Reshaping a nanobody against a Ramlibacter universal stress protein

The target, a universal stress protein from Ramlibacter or possibly one domain of it: MYRRILVAVDGSDTSNKALVAALQLARDRDAQVLLLHCVDELLLLAAGGLGVGSAPERGSRVLEDAEAIAKAAGVRVDKRLVDMPAQRLGETVAEHARDWKADLVVIGSHGRRGLGRLLLGSGAEQILRLAPVPVLCVRREASL

The starting binder, a nanobody: EVQLVESGGGLVQAGGSLRLSCVASGITLSRSPLAWYRQPPGNERDWVATIYEEYLMYADSVKGRFTVSRDNAKNTLYLQMNSLEPEDTATYYCWDAKSEIWGQGTLVTVSS

Predicted structure:
Amino acid sequence: MYRRILVAVDGSDTSNKALVAALQLARDRDAQVLLLHCVDELLLLAAGGLGVGSAPERGSRVLEDAEAIAKAAGVRVDKRLVDMPAQRLGETVAEHARDWKADLVVIGSHGRRGLGRLLLGSGAEQILRLAPVPVLCVRREASL
Amino acid sequence: EVQLVESGGGLVQAGGSLRLSCVASGITLSRSPLAWYRQPPGNERDWVATIYEEYLMYADSVKGRFTVSRDNAKNTLYLQMNSLEPEDTATYYCWDAKSEIWGQGTLVTVSS
Repeated sequence: MYRRILVAVDGSDTSNKALVAALQLARDRDAQVLLLHCVDELLLLAAGGLGVGSAPERGSRVLEDAEAIAKAAGVRVDKRLVDMPAQRLGETVAEHARDWKADLVVIGSHGRRGLGRLLLGSGAEQILRLAPVPVLCVRREASL
Repeated sequence: EVQLVESGGGLVQAGGSLRLSCVASGITLSRSPLAWYRQPPGNERDWVATIYEEYLMYADSVKGRFTVSRDNAKNTLYLQMNSLEPEDTATYYCWDAKSEIWGQGTLVTVSS
């Protein structure tokens, strides 16, 4: 169980904490890991979808940094970038989890814009509701 | 041009301690994911520890005994090894994930 782990990454501190937890689990279970990054949906909404032509390069850097962390931890990973998402984050994550046949999804409780007062970011909530498999949500440290 | 040089290996009795250093040149280690690996005699390289910013990861066999750290001013990665056991005998390598460069290694021998 938990041999195909999808990690949703966005380059934030909370996402990196979730990635580290997923890599530890993957080593313990000799699991395959897919790193998934969806272009920042809030940035797409603010720009009307057209201004994010440069988002693919920024998104590729998020995945490259995440892959480097995985390589340092001795875990082989696959990568997927969704640079023109047609759907919301949770729907995109669910689709890729089904397609890749993930048996676990790992996320941070908050994304790149995480608010210290919220228990769970809107992206994380959506993934928890829509994921077709168990979700490991790595919590941001409680703050005031 | 790019080099990683390990040092600090040697012979130590079981229960002892050593600190390994890995000095980088031609690259800056400050934000790179960095790792220590070890190769026991006659075996393949095994992952030991990773440092990425404030995040630290350790193999189960060394957790609680080894500590990885970094000194950005000296561009140096460290491995503090305590409570050494004969099973820790290996050549220790540092590795920079972004450049994919290995050091030449430093031998640690732990005697009974």

The site is mostly helical. One stretch of the target supplies D13, N16, K17, V20, A21, Q24 and R27; another supplies E64, D65, A68, I69, K71, A72 and A73, followed by loop residue G74. Numbering is sequential along each chain, not by an antibody scheme. All structures and outcomes here are computed predictions, untested by experiment.

Each round applies swaps to the parent, the best design so far. Residues belong to the binder unless marked as the target's.

Problem 1. Does T50->I/M57->F/Y58->L push predicted affinity up or down?

Solution. Down, and no reliable pose emerges. In the parent's CDR2, T50 hydrogen-bonds to the backbone of target A72, M57 lies against target V20, Q24 and A73, and Y58 makes no lasting contact. Isoleucine lacks threonine's hydroxyl and phenylalanine is stiffer than methionine, so either could be responsible. The starting design remains the parent.

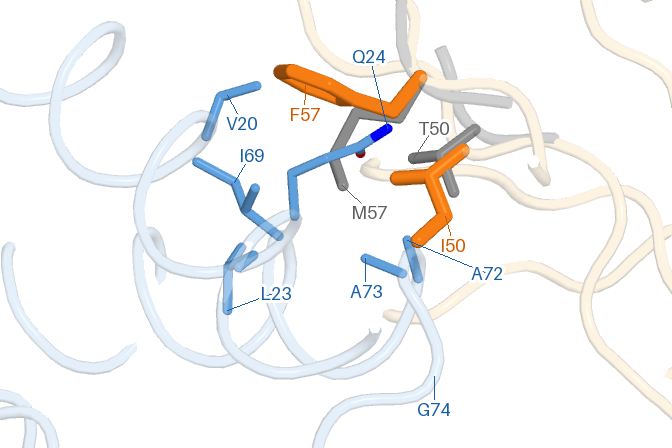
M57->F and T50->I on the parent's pose near target V20, Q24 and A72, with old side chains gray, new ones orange and target residues blue. These views use one predicted model apiece and draw its polar contacts as dashes; only those that persist from model to model count as bonds in the text.

Problem 2. Is R31->N/K98->R predicted to outperform the parent?

Solution. Yes. In CDR3, K98 only grazes target D65, whereas arginine, with its longer reach, forms a salt bridge. That is the likelier cause, since CDR1 position 31 makes no steady contact before or after. Both swaps carry forward.

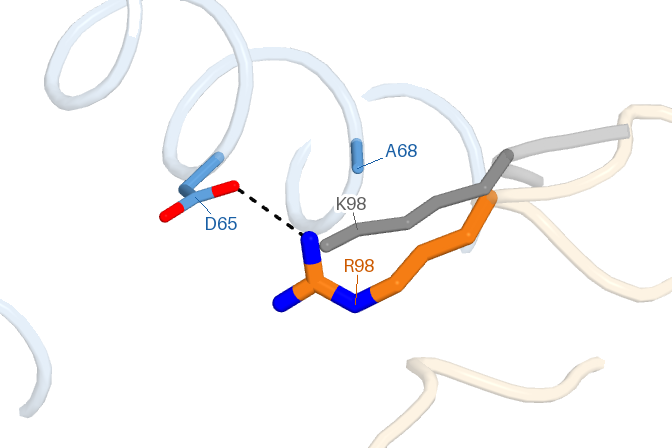
K98->R beside target D65 and A68.

Problem 3. Does A35->Y/Y52->L/R98->M leave predicted affinity intact?

Solution. No, it drops sharply, with no dependable pose. A35 in CDR1 sits against target A72, probably leaving little room for tyrosine. Y52 in CDR2 hydrogen-bonds to target N16 and touches target I69; leucine cannot make that bond, nor methionine R98's salt bridge.

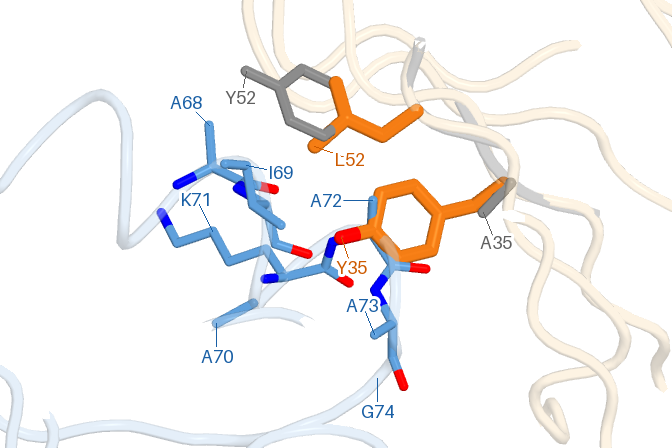
Y52->L and A35->Y on the parent's pose near target I69 and A72.

Problem 4. Does Y52->Q/W95->F/R98->W undermine the parent's modelled binding or build on it?

Solution. It undermines it badly, and the model cannot place the binder confidently. W95 in CDR3 covers target K71 and A72, and phenylalanine offers less surface. Y52's ring and R98's charge disappear too, so blame cannot be divided.

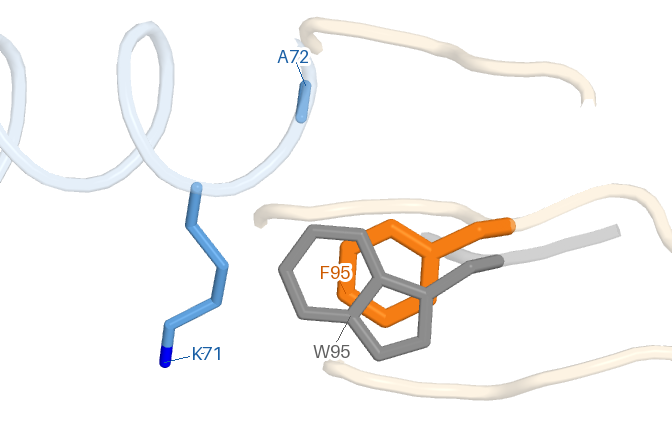
W95->F beside target K71 and A72.

Problem 5. Suppose A97->Y/R98->M/E100->W were introduced. What would happen to binding?

Solution. It is predicted to weaken greatly, without a settled pose. These CDR3 swaps remove the salt bridges from R98 to target D65 and from E100 to target K71. Tyrosine may also be too large where A97 meets target A68.

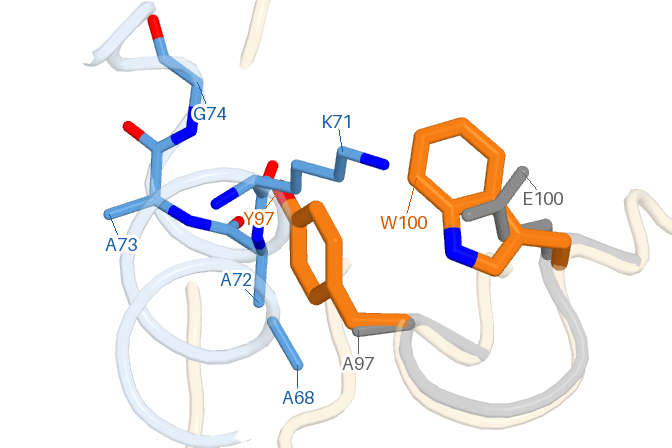
E100->W and A97->Y on the parent's pose near target A68 and K71.

Problem 6. Would the binder be expected to bind better or worse after P33->A/A97->S/E100->Q?

Solution. Far better, and all three swaps carry forward. In CDR1, P33 touches target A68 and I69, while alanine keeps only I69. S97 now reaches both. Q100 trades the salt bridge with target K71 for a hydrogen bond to target D65 and packing against target A68.

The pose shifts. Y52 moves from target I69 to V20, which M57 releases, and Y55 gains target A21. E53 forms a salt bridge with target K17, and D60 escapes the like charge of target D28. This reseating may explain the gain, but no swap is isolated.

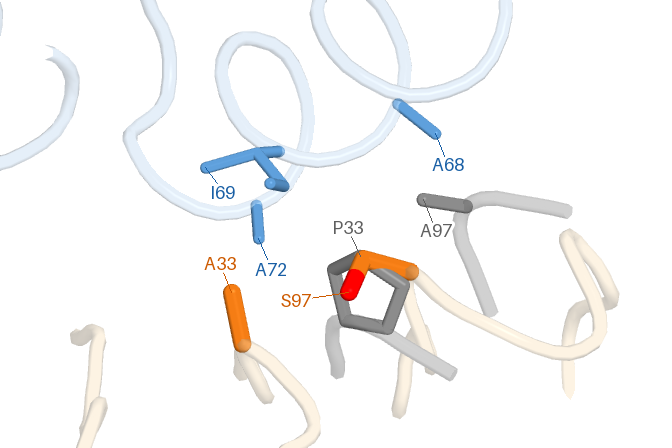
P33->A and A97->S beside target A68, I69 and A72.

Problem 7. Which way does E54->R/M57->Q/Q100->L move predicted affinity?

Solution. Steeply down, in a different pose. E54 in CDR2 brushes target K17, while arginine finds no steady partner. Position 57 leaves target Q24 and A73 for A72 and G74. Leucine cannot hydrogen-bond to target D65 and rests on target R61 and E64 instead.

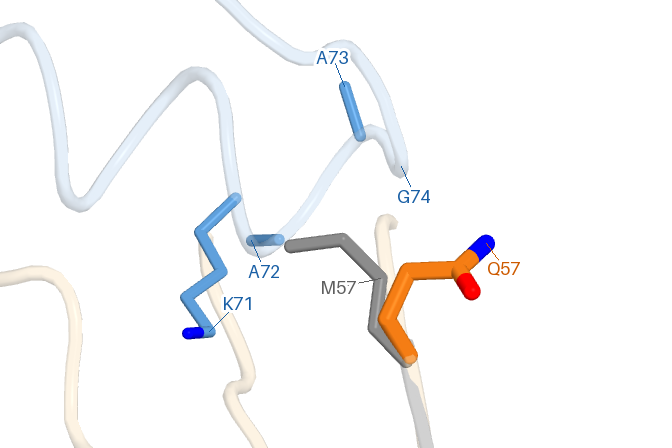
M57->Q near target A72, A73 and G74, with the parent laid onto the new pose.

Problem 8. Is it correct to expect Y52->P/Y55->S/Q100->R to outperform the parent?

Solution. No, it is predicted to fall far short, and its pose is uncertain. Both CDR2 tyrosines cover target V20, with Y55 also on A21, and smaller replacements probably leave this nonpolar patch bare. Arginine could in principle pair with target D65, but does not rescue the design.

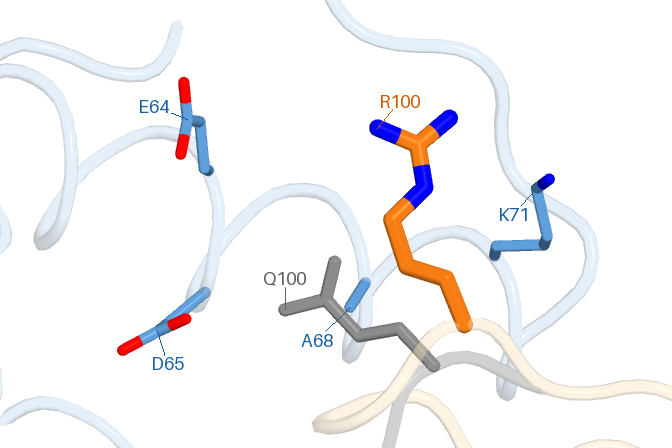
Q100->R on the parent's pose near target E64, D65, A68 and K71.

Problem 9. Is modelled affinity preserved after Y52->F/E53->K?

Solution. No, it falls heavily. Lysine forfeits the salt bridge with target K17 and merely skims target D13. F52 lies on target I69 instead of V20. Y55 also loses target A21, and Q100 its bond to target D65. Charge reversal is a plausible cause, though tyrosine's hydroxyl may matter too.

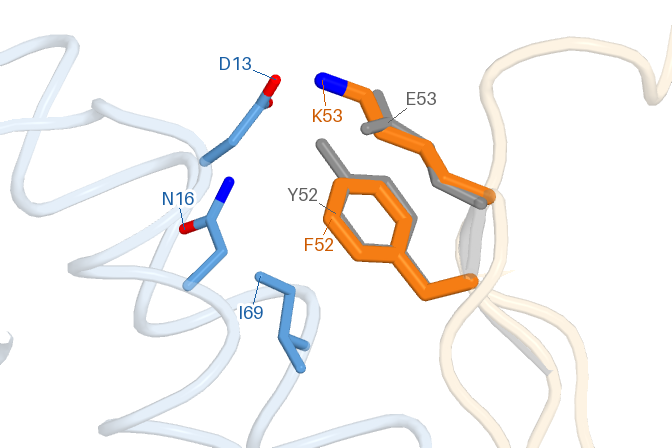
Y52->F and E53->K near target D13, N16 and I69, with the parent laid onto the new pose.

Problem 10. Does A35->V/T50->I erode the parent's predicted binding or add to it?

Solution. It erodes it severely, leaving no trustworthy pose. Both parent residues press on target A72, and T50 also touches target A73. Added bulk and the missing hydroxyl probably spoil this close approach to the helix end.

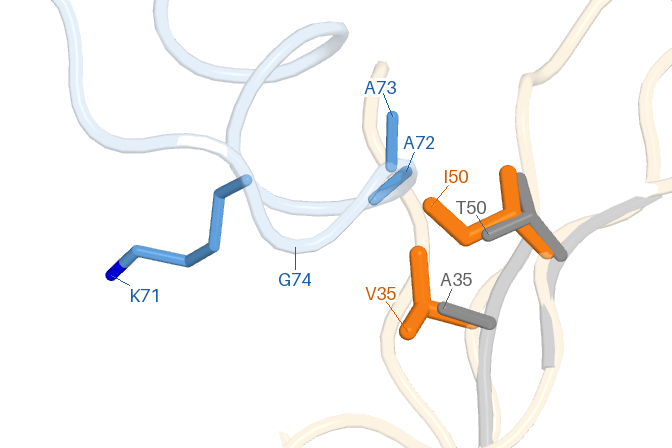
T50->I and A35->V on the parent's pose near target A72, A73 and G74.

Problem 11. Suppose N31->R/S97->A were made. How would binding respond?

Solution. It is expected to weaken greatly. Yet R31 gains a salt bridge with target D13, and A97 touches target A68 and I69 just as serine does. Only W95's packing against target A68 is lost. The contacts do not explain so large a drop.

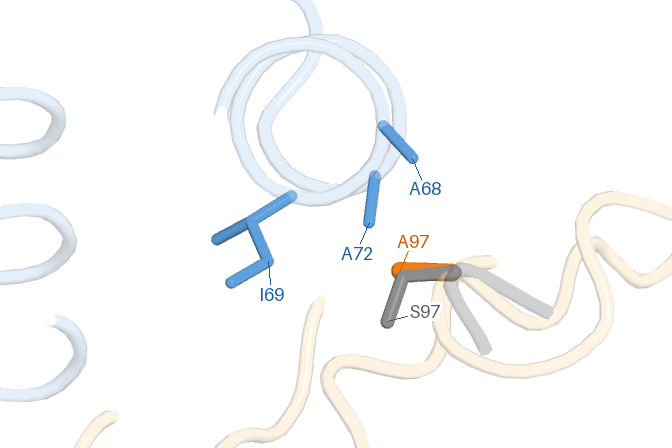
S97->A beside target A68, I69 and A72.

Problem 12. Is binding predicted to be better or worse after A33->P/L56->A/Q100->D?

Solution. Much worse. Proline regains target A68, and CDR2 position 56 only grazes target Q24 either way. Aspartate loses Q100's contacts, perhaps because it is shorter and repelled by target D65. Y52 returns from target V20 to N16 and I69, W47 loses target G74, and E53 exchanges its salt bridge for an unfavorable approach to target D13. Much of round 6's rearrangement is undone.

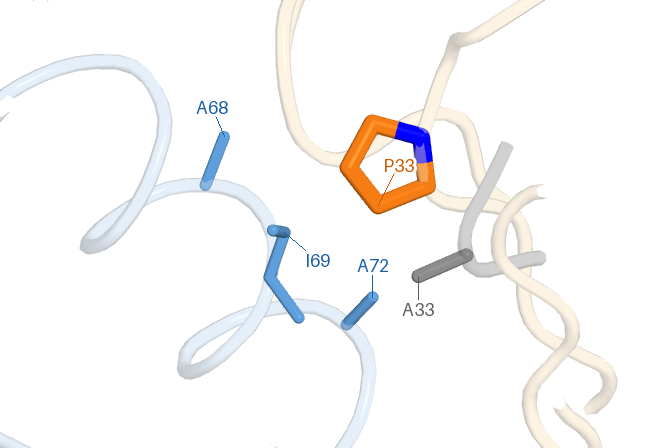
A33->P beside target A68, I69 and A72.

Problem 13. Does A33->G/A35->R/Y52->H raise or lower predicted affinity?

Solution. It lowers it sharply, and no convincing pose is found. Glycine removes the methyl touching target I69, and histidine offers target V20 a smaller, more polar ring. Arginine probably crowds target A72, as the other larger residues tried at 35 may.

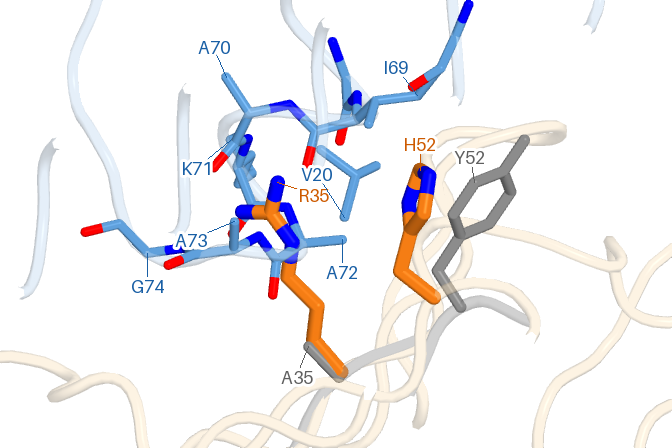
Y52->H and A35->R on the parent's pose near target V20, I69 and A72.

Problem 14. Does T50->P/W95->Y beat the parent in predicted binding?

Solution. No, it trails by far. Proline keeps T50's packing but loses the hydrogen bond to target A72. W95 bonds to the backbone of target A68 and covers target A68, K71 and A72; tyrosine scarcely reaches the last two. The pose shifts, costing W47 its bond to target A72 and Y52 its hold on target V20. New bonds from Y37 to the backbone of target A72 and G74 do not compensate.

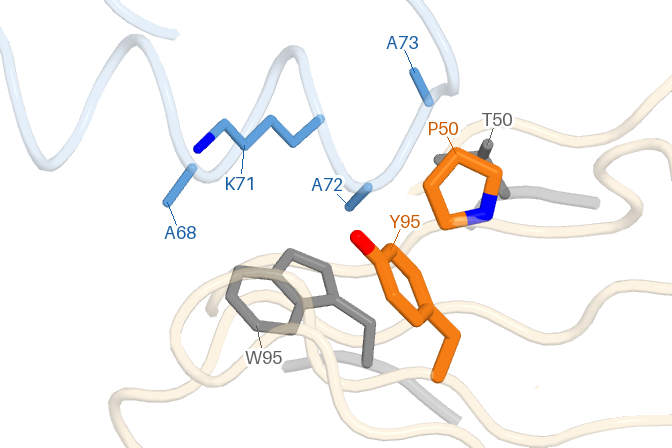
T50->P and W95->Y beside target A68, K71, A72 and A73.

Problem 15. Does predicted affinity survive L34->F/T50->D/L56->Y intact?

Solution. No, it drops steeply, with no reliable pose. L34 in CDR1 and L56 have only glancing contact with target A72 and Q24, respectively. Aspartate at 50 would put a charge near the backbone oxygens ending the helix, a likely poor substitute for a hydroxyl.

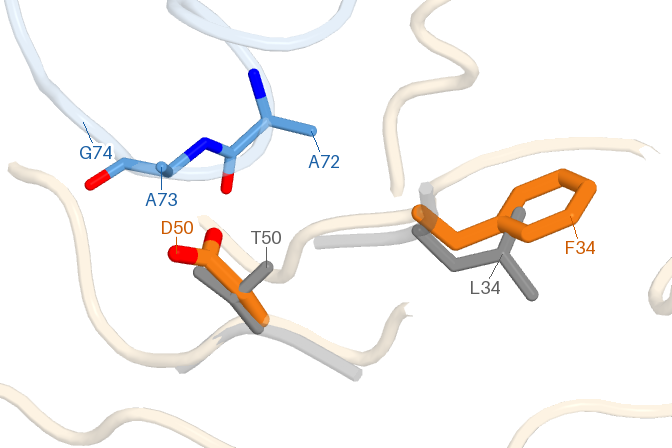
T50->D and L34->F on the parent's pose near target A72, A73 and G74.

Problem 16. Does T50->I/L56->F/S97->W undercut the parent's modelled binding or strengthen it?

Solution. It undercuts it badly, and the pose is unresolved. T50's hydroxyl is again missing, and tryptophan probably overfills the space beside target A68 and I69. Phenylalanine's effect at peripheral position 56 is unclear.

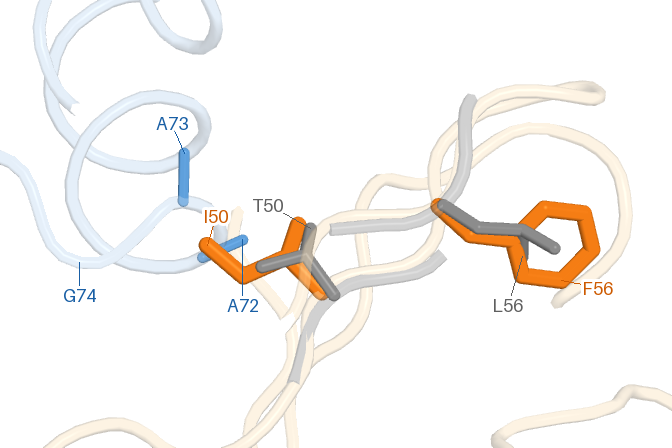
T50->I and L56->F on the parent's pose near target A72, A73 and G74.

The best design comes from round 6 and carries R31->N/P33->A/A97->S/K98->R/E100->Q. It has a confidently modelled interface and is predicted to bind far better than the start.

Its sequence: EVQLVESGGGLVQAGGSLRLSCVASGITLSNSALAWYRQPPGNERDWVATIYEEYLMYADSVKGRFTVSRDNAKNTLYLQMNSLEPEDTATYYCWDSRSQIWGQGTLVTVSS

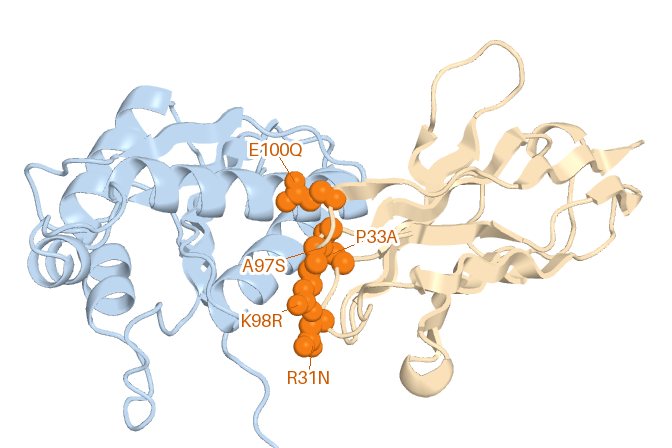
The whole final complex, with the target pale blue, the binder pale orange and side chains that differ from the start as orange spheres.

What does this target want? Because swaps always come in groups, preferences at single positions are inferences. The predictions favor small side chains, A33, A35 and S97, against target A68, I69 and A72. Around them, Y37, W47, T50 and W95 hydrogen-bond to the backbone at that helix end, while W102 rests on target K71.

On the other helix, they favor tyrosines at 52 and 55 over target V20 and A21, flexible M57 against target Q24, and acidic E53 opposite target K17. Neutral, polar Q100 suits target D65. R98 is retained, although its salt bridge is not among the final contacts.

The predictions disfavor bulk at 35 or 97, replacing T50, shrinking the aromatics at 52, 55 or 95, a positive charge at 53, and a charged or hydrophobic residue at 100. They also show that a new salt bridge need not mean a better design.